Designing a minibinder against mannose-6-phosphate isomerase

A tryptophan on a surface loop marks the site on our target, mannose-6-phosphate isomerase from Actinomycetes. Around it lie a second loop bearing a phenylalanine and histidines, and a short helix rich in charged residues. The binder is a helical protein of 72 residues.

Target sequence: MARPDTPVNLSEKLAGIEDHWSPRTVMEVNGLELKVSKFKGEFVWHSHAEGDEMFLVLRGELTIELRDRESVRLGPGEMFVVPRGVEHRPVTPEGCDVVLLDPEGALNTGEVEDSELRREAEWA

Starting binder: MATYEEALERLREVYPRVLEAERSPNNRQNLAIVYQAFVLENRGEDASPEDFVRFFEREYERNPDFFRPFVE

Here is the predicted structure of the unmutated complex.
Amino acid sequence: MARPDTPVNLSEKLAGIEDHWSPRTVMEVNGLELKVSKFKGEFVWHSHAEGDEMFLVLRGELTIELRDRESVRLGPGEMFVVPRGVEHRPVTPEGCDVVLLDPEGALNTGEVEDSELRREAEWA
Amino acid sequence: MATYEEALERLREVYPRVLEAERSPNNRQNLAIVYQAFVLENRGEDASPEDFVRFFEREYERNPDFFRPFVE
């Protein structure tokens, strides 16, 4: 069981992360993974076919550009769920710390056939 | 349209560090997302593995932090 049995401090976990765009799992519950990551700059346009994805900002600001919809801006303590199948692009020129919640092992399988990606979480 | 396997094979030839970066599940997922982005940009077109490498290089210039594991 990978789930911690003592309290997890998200800021402490984030302090140990130096790379960007590489989420680390910090908790699992009811088939969902809670992850933390640092973002900076721009991601690419993408979508997730199999599950919704929550973004919650702990520090900084994040803009989520959405295909054919108004962008969503998140500051500290704010969250938004990108529904499955919705194309989006996270943008944060100054950088941000984020929490992500999504289904365990979720991948976009529409254009990719590597099922081994579903099997591994990178823990912080 | 080049398949993911064809596109990735060509990318590894140009950027050998891609193979090493693929040891990380997060890096493998990010590569798949880059390929999805390439497919989305080229809807309805017959794009080659070489087109994917050019797309990758263009996006690297725009977003160095995201692509650093694959190049550096």

Every structure and every statement about binding here comes from computational prediction, not measurement. Each design mutates the best binder so far, the incumbent, and is compared with it.

The first design is Glu22Ala + Ile33Phe. Glu22, in helix 2, has no steady contact, while Ile33, in helix 3, packs against target Phe43 and His46. The pair is predicted to bind better and becomes the incumbent. Phe33 keeps those neighbors and reaches target His48, while Ala22 makes no steady contact. An aromatic ring plausibly suits this cluster of rings, though the two mutations share the credit.

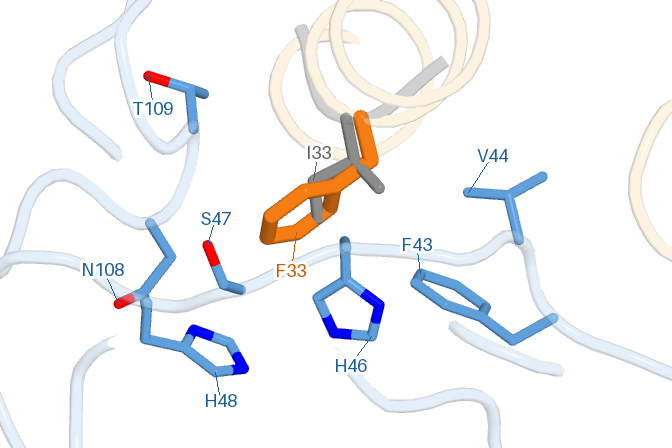
Ile33Phe, with the old side chain gray, the new one orange, and target residues including Phe43, His46 and His48 blue. Dashes in these pictures mark polar contacts in a single prediction; a bond that most other predictions lack is treated as absent in the text.

Next comes Pro25Lys + Arg28Glu + Phe67Trp. In helix 3, Pro25 has no steady partner and Arg28 grazes target Glu116 and Leu117; Phe67, in helix 5, brushes target Val44. Predicted affinity falls. The binder shifts, its new residues make faint contact at most, and its Asn26 loses a hydrogen bond to target Ser22. The shift may matter more than any one side chain.

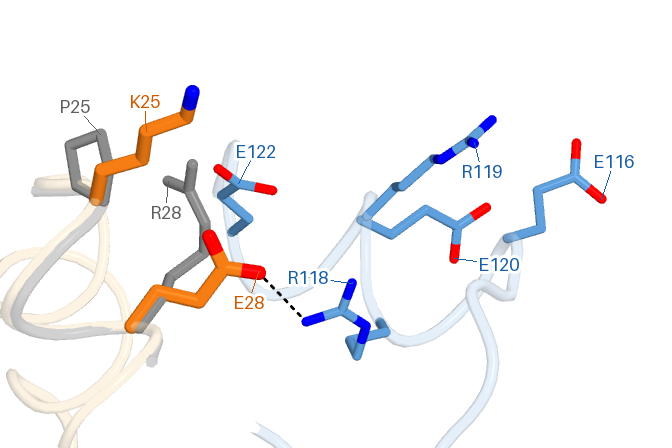
Arg28Glu and Pro25Lys with target Glu116, Arg118 and Glu122.

Asn30Ser + Phe33Val + Tyr35Phe alters helix 3 alone. Asn30 hydrogen-bonds to the backbone of target Trp21 and packs on target Phe43, Phe33 sits among the target's rings, and Tyr35 has no steady contact. This design is far inferior by the score. The pose moves, Ser30 loses hold of the target, and Val33 misses target His48. Both side chains are probably too short.

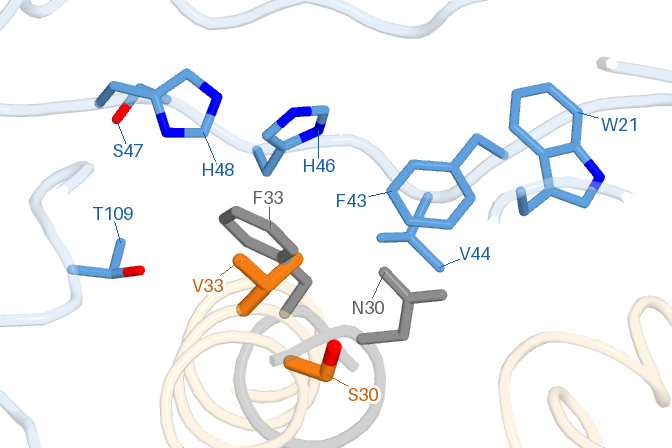
Phe33Val and Asn30Ser with target Trp21, Phe43, His46 and His48.

Consider Asn26Met + Phe33Tyr + Gln36Arg, all in helix 3. Asn26 hydrogen-bonds to target Ser22 and the backbone of Pro23. Gln36, a turn beyond Phe33 and its ring contacts, packs on target His46 and bonds to the backbone of Ser47. The result is predicted to bind far worse. Tyr33 keeps the ring contacts, but Met26 only packs, and Arg36 turns to target Val112. The lost hydrogen bonds are the likeliest cause.

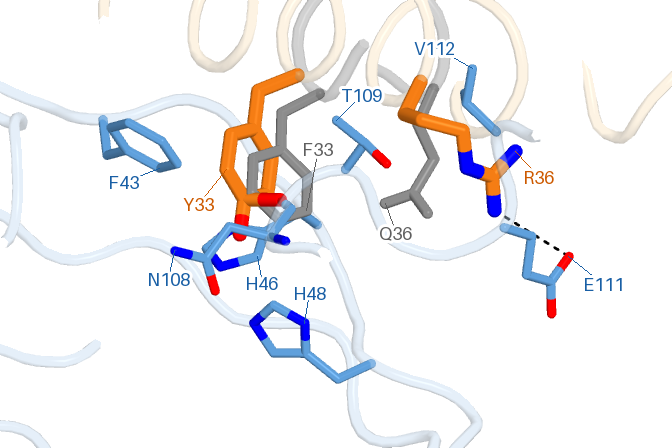
Phe33Tyr and Gln36Arg with target Phe43, His46, His48 and Val112.

Asn26Tyr + Phe33Ile replaces the amide bonded to target Ser22 and Pro23, and the ring that reaches target His48. Predicted affinity falls sharply. No reliable placement of the binder emerges, so there are no contacts to read. Since the starting binder docks with Ile33, suspicion rests mainly on the bulky Tyr26.

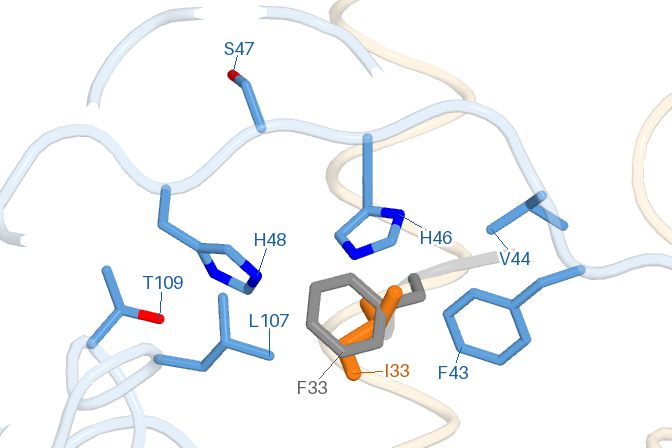
Phe33Ile with target Phe43, His46 and His48.

In Pro25Lys + Asn30Lys, the proline has no steady contact and the asparagine bonds to the backbone of target Trp21. By the score, the design is far inferior. Lys25 grazes target Glu113, and Lys30 rests on target Trp21 without the hydrogen bond. The binder moves, and its Asn26 loses the bond to target Ser22. Lysine seems a poor substitute for a short amide here.

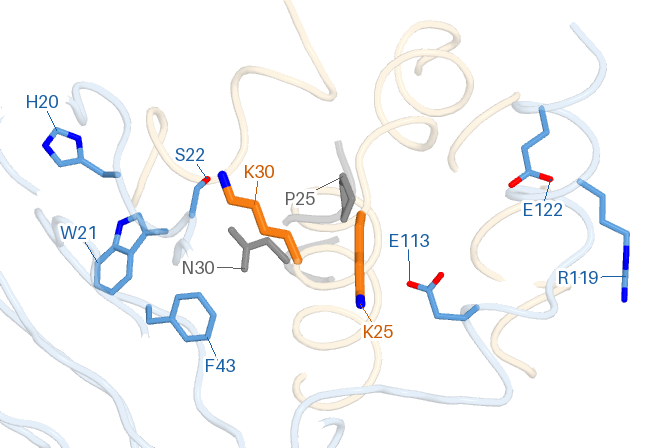
Asn30Lys and Pro25Lys with target Trp21, Phe43 and Glu113.

Tyr4Phe removes a hydroxyl from a helix 1 residue that packs on target Leu117. Predicted affinity is essentially unchanged, and the incumbent stays. Phe4 lies against target Val112 instead, suggesting that the hydroxyl adds little and either nonpolar partner will do.

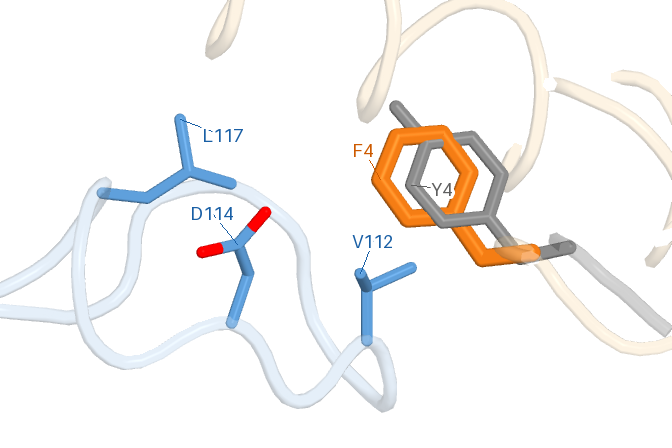
Tyr4Phe with target Val112 and Leu117.

Phe33Gln changes only the ring that meets target Phe43, His46 and His48. This binder is predicted to bind worse. Gln33 retains the first two partners but loses His48, and its polar amide presumably packs less well than a broad aromatic face.

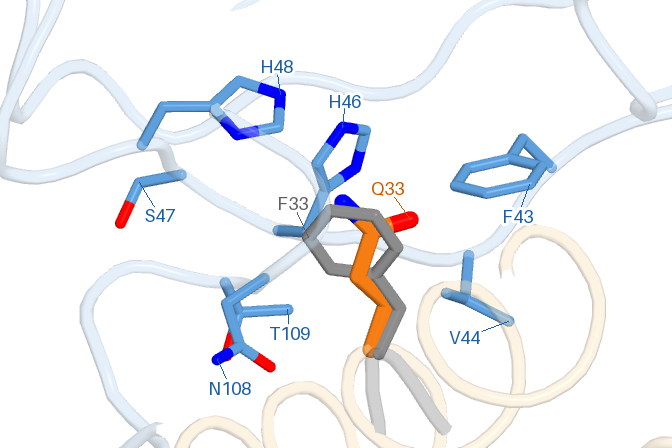
Phe33Gln with target Phe43, His46 and His48.

Phe33Met puts a flexible, nonpolar chain in place of the same ring. It is inferior by the score. Met33 packs on target Phe43, His46, Asn108 and Thr109, but also misses His48. Hydrophobicity alone appears insufficient, and the shape of the ring probably matters.

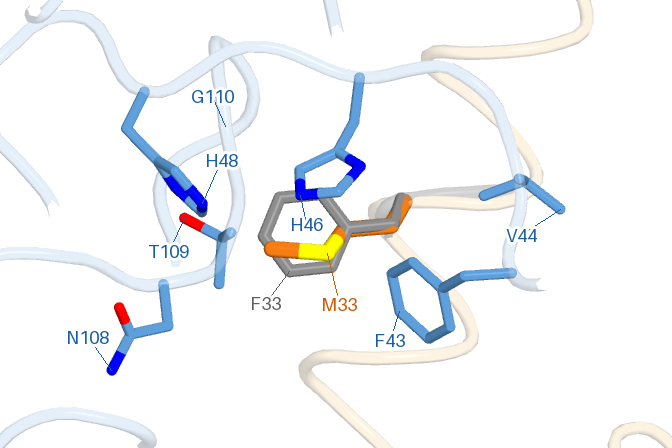
Phe33Met with target Phe43, His46, Asn108 and Thr109.

Asp65Tyr is in helix 5, where the aspartate packs on target His20 and hydrogen-bonds to it. Predicted affinity rises, giving a new incumbent. Tyr65 gives up the bond but lies against both His20 and Lys40 of the target, and binder Phe67 now packs on target Val44. The wider packing likely outweighs a hydrogen bond that water could equally supply.

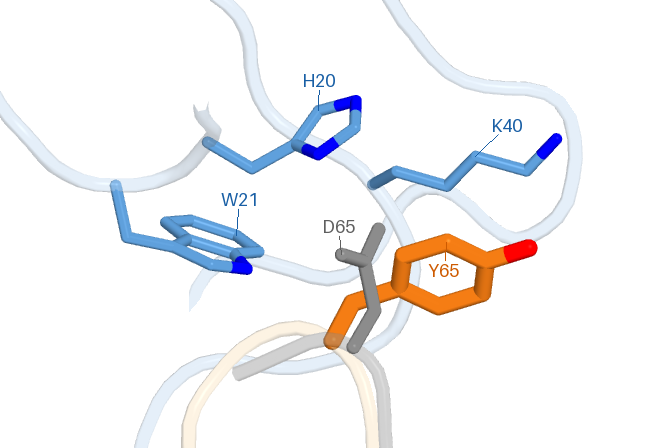
Asp65Tyr with target His20, Trp21 and Lys40.

Now take Leu8Ser + Arg28Tyr + Asn63Ile. Leu8, in helix 1, has no steady target contact, Arg28 packs on target Glu113, and the loop residue Asn63 packs on target Glu42 and bonds to its backbone. The design is predicted to bind far worse. Tyr28 finds target Asp114 and Leu117, while Ile63 packs but cannot make the bond. That loss may contribute, and Ser8 might loosen the binder's own fold.

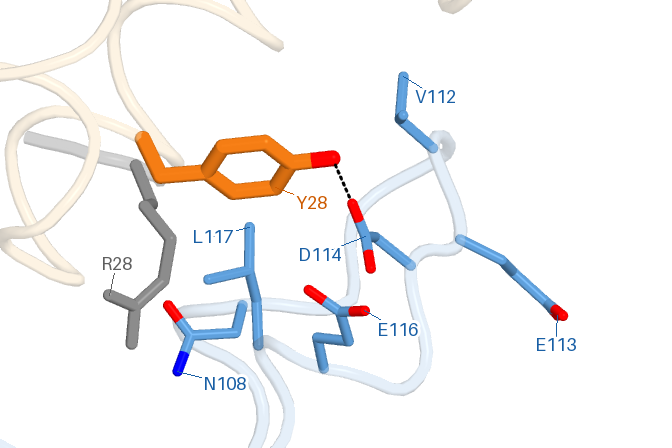
Arg28Tyr with target Glu113, Asp114 and Leu117.

Phe66Leu shrinks a helix 5 residue that packs on target Trp21, Phe43 and Val44. It is superior by the score and takes over as incumbent. Leu66 keeps Trp21 and Phe43, while both it and binder Phe67 lose touch with target Val44. Leucine may fit more comfortably against the rings, but the contacts do not explain the gain.

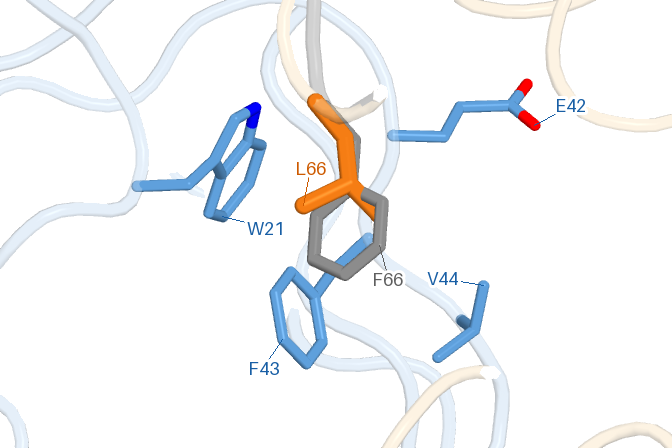
Phe66Leu with target Trp21, Phe43 and Val44.

Gln29Trp + Asn30Met changes neighbors in helix 3. Gln29 lightly touches target Asn108 and Leu117, and Asn30 holds its bond to the backbone of target Trp21. Predicted affinity falls steeply. Trp29 packs on target Leu117 and bonds to its backbone, and Met30 packs on target Trp21 and Phe43. These contacts apparently cannot repay the loss of the asparagine's hydrogen bond, though Trp29 could carry its own cost.

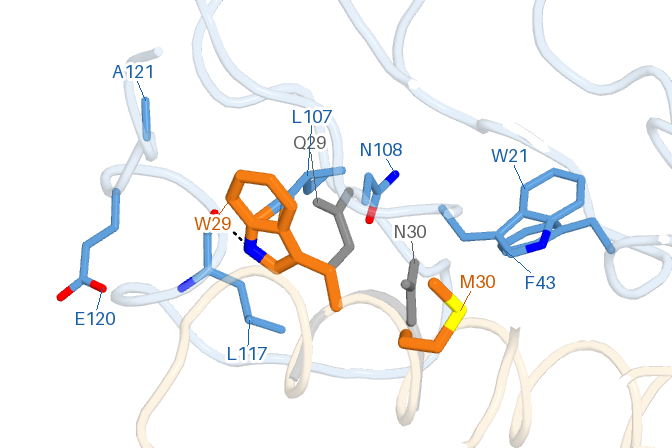
Gln29Trp and Asn30Met with target Trp21, Phe43 and Leu117.

With Pro25Lys + Asn30Leu + Leu40Ala, the old residues respectively graze target Leu117, bond to target Trp21, and pack on target Glu87 from helix 3. This combination is far inferior by the score. Lys25 and Ala40 have no steady partners, and Leu30 packs on target Phe43 and Val44. The binder shifts, gaining contacts with target Glu120 and Ala121 but losing others at Ser22 and His46. Leucine is about the size of asparagine, which hints that the polar group is what counts.

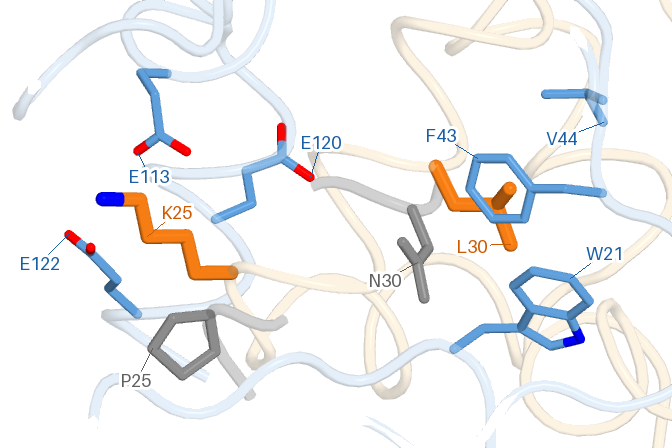
Asn30Leu and Pro25Lys with target Trp21, Phe43 and Val44.

Asn26Glu + Gln36Glu + Asn63Tyr replaces amides that bond to the target backbone at Pro23, Ser47 and Glu42, respectively. It is predicted to bind far worse, and no dependable pose is found. Glutamate cannot donate hydrogen bonds and brings negative charge to an acidic target, which could explain the result, although Tyr63 may contribute.

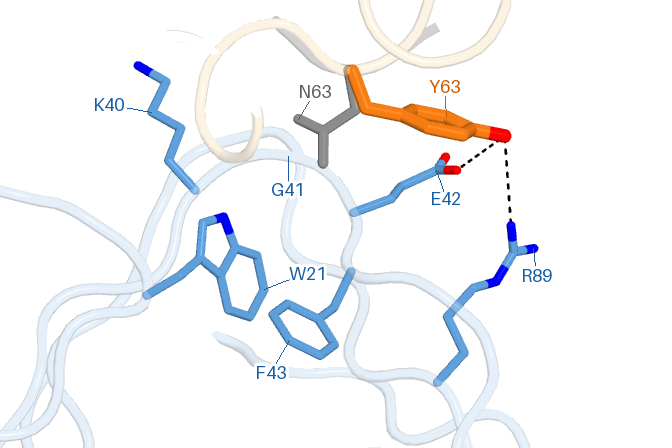
Asn63Tyr with target Lys40, Glu42 and Phe43.

Glu45Lys + Ala47Leu + Asn63Ser changes binder loops. Glu45 and Ala47 have no steady contact, while Asn63 packs on target Glu42 and bonds to its backbone. Predicted affinity rises, and this design becomes the incumbent. The pose shifts, Ser63 preserves both interactions, and Lys45 and Leu47 make no steady contact. A more positive binder might suit this target, but the contacts do not reveal which mutation helps.

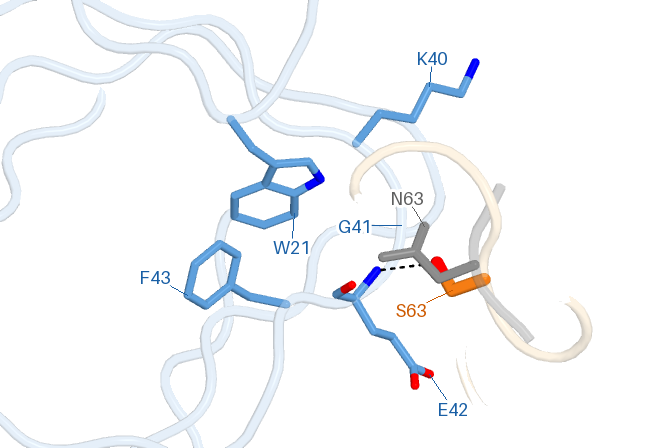
Asn63Ser with target Gly41, Glu42 and Phe43.

That design is the overall best, with a confidently modelled interface, and is predicted to bind far better than the start. It carries Glu22Ala + Ile33Phe + Glu45Lys + Ala47Leu + Asn63Ser + Asp65Tyr + Phe66Leu.

Final binder: MATYEEALERLREVYPRVLEAARSPNNRQNLAFVYQAFVLENRGKDLSPEDFVRFFEREYERSPYLFRPFVE

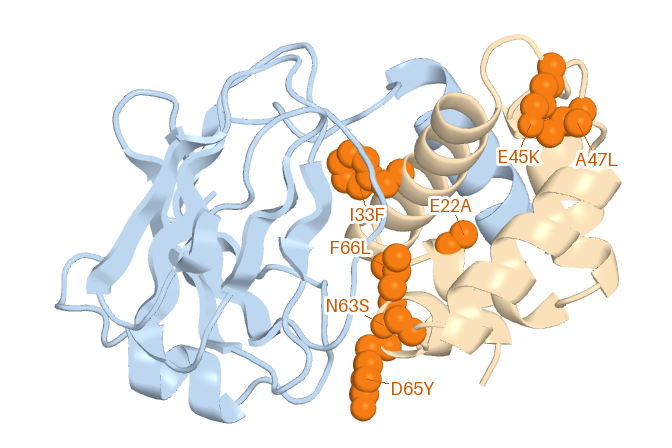
The final complex, with the target pale blue, the binder pale orange, and side chains that differ from the start as orange spheres.

The predictions favor a binder whose helix 3 combines aromatic packing with hydrogen bonds to the target's loops. They favor phenylalanine at binder position 33, against target Phe43, His46 and His48, flanked by Asn26, Asn30 and Gln36, which bond to the target backbone at Pro23, Trp21 and Ser47. Elsewhere, they favor a small polar residue at 63 for the backbone of target Glu42, tyrosine at 65 against target His20 and Lys40, and leucine at 66 against target Trp21 and Phe43. In the final model, binder Arg12, Arg43 and Arg62 also form salt bridges with target Glu120, Glu87 and Glu42, though none is tested by mutation.

The predictions disfavor glutamine or methionine at 33. They also argue against replacing the amides at 26, 30 and 36, even with residues that offer more packing, with the caution that those replacements always come alongside other mutations.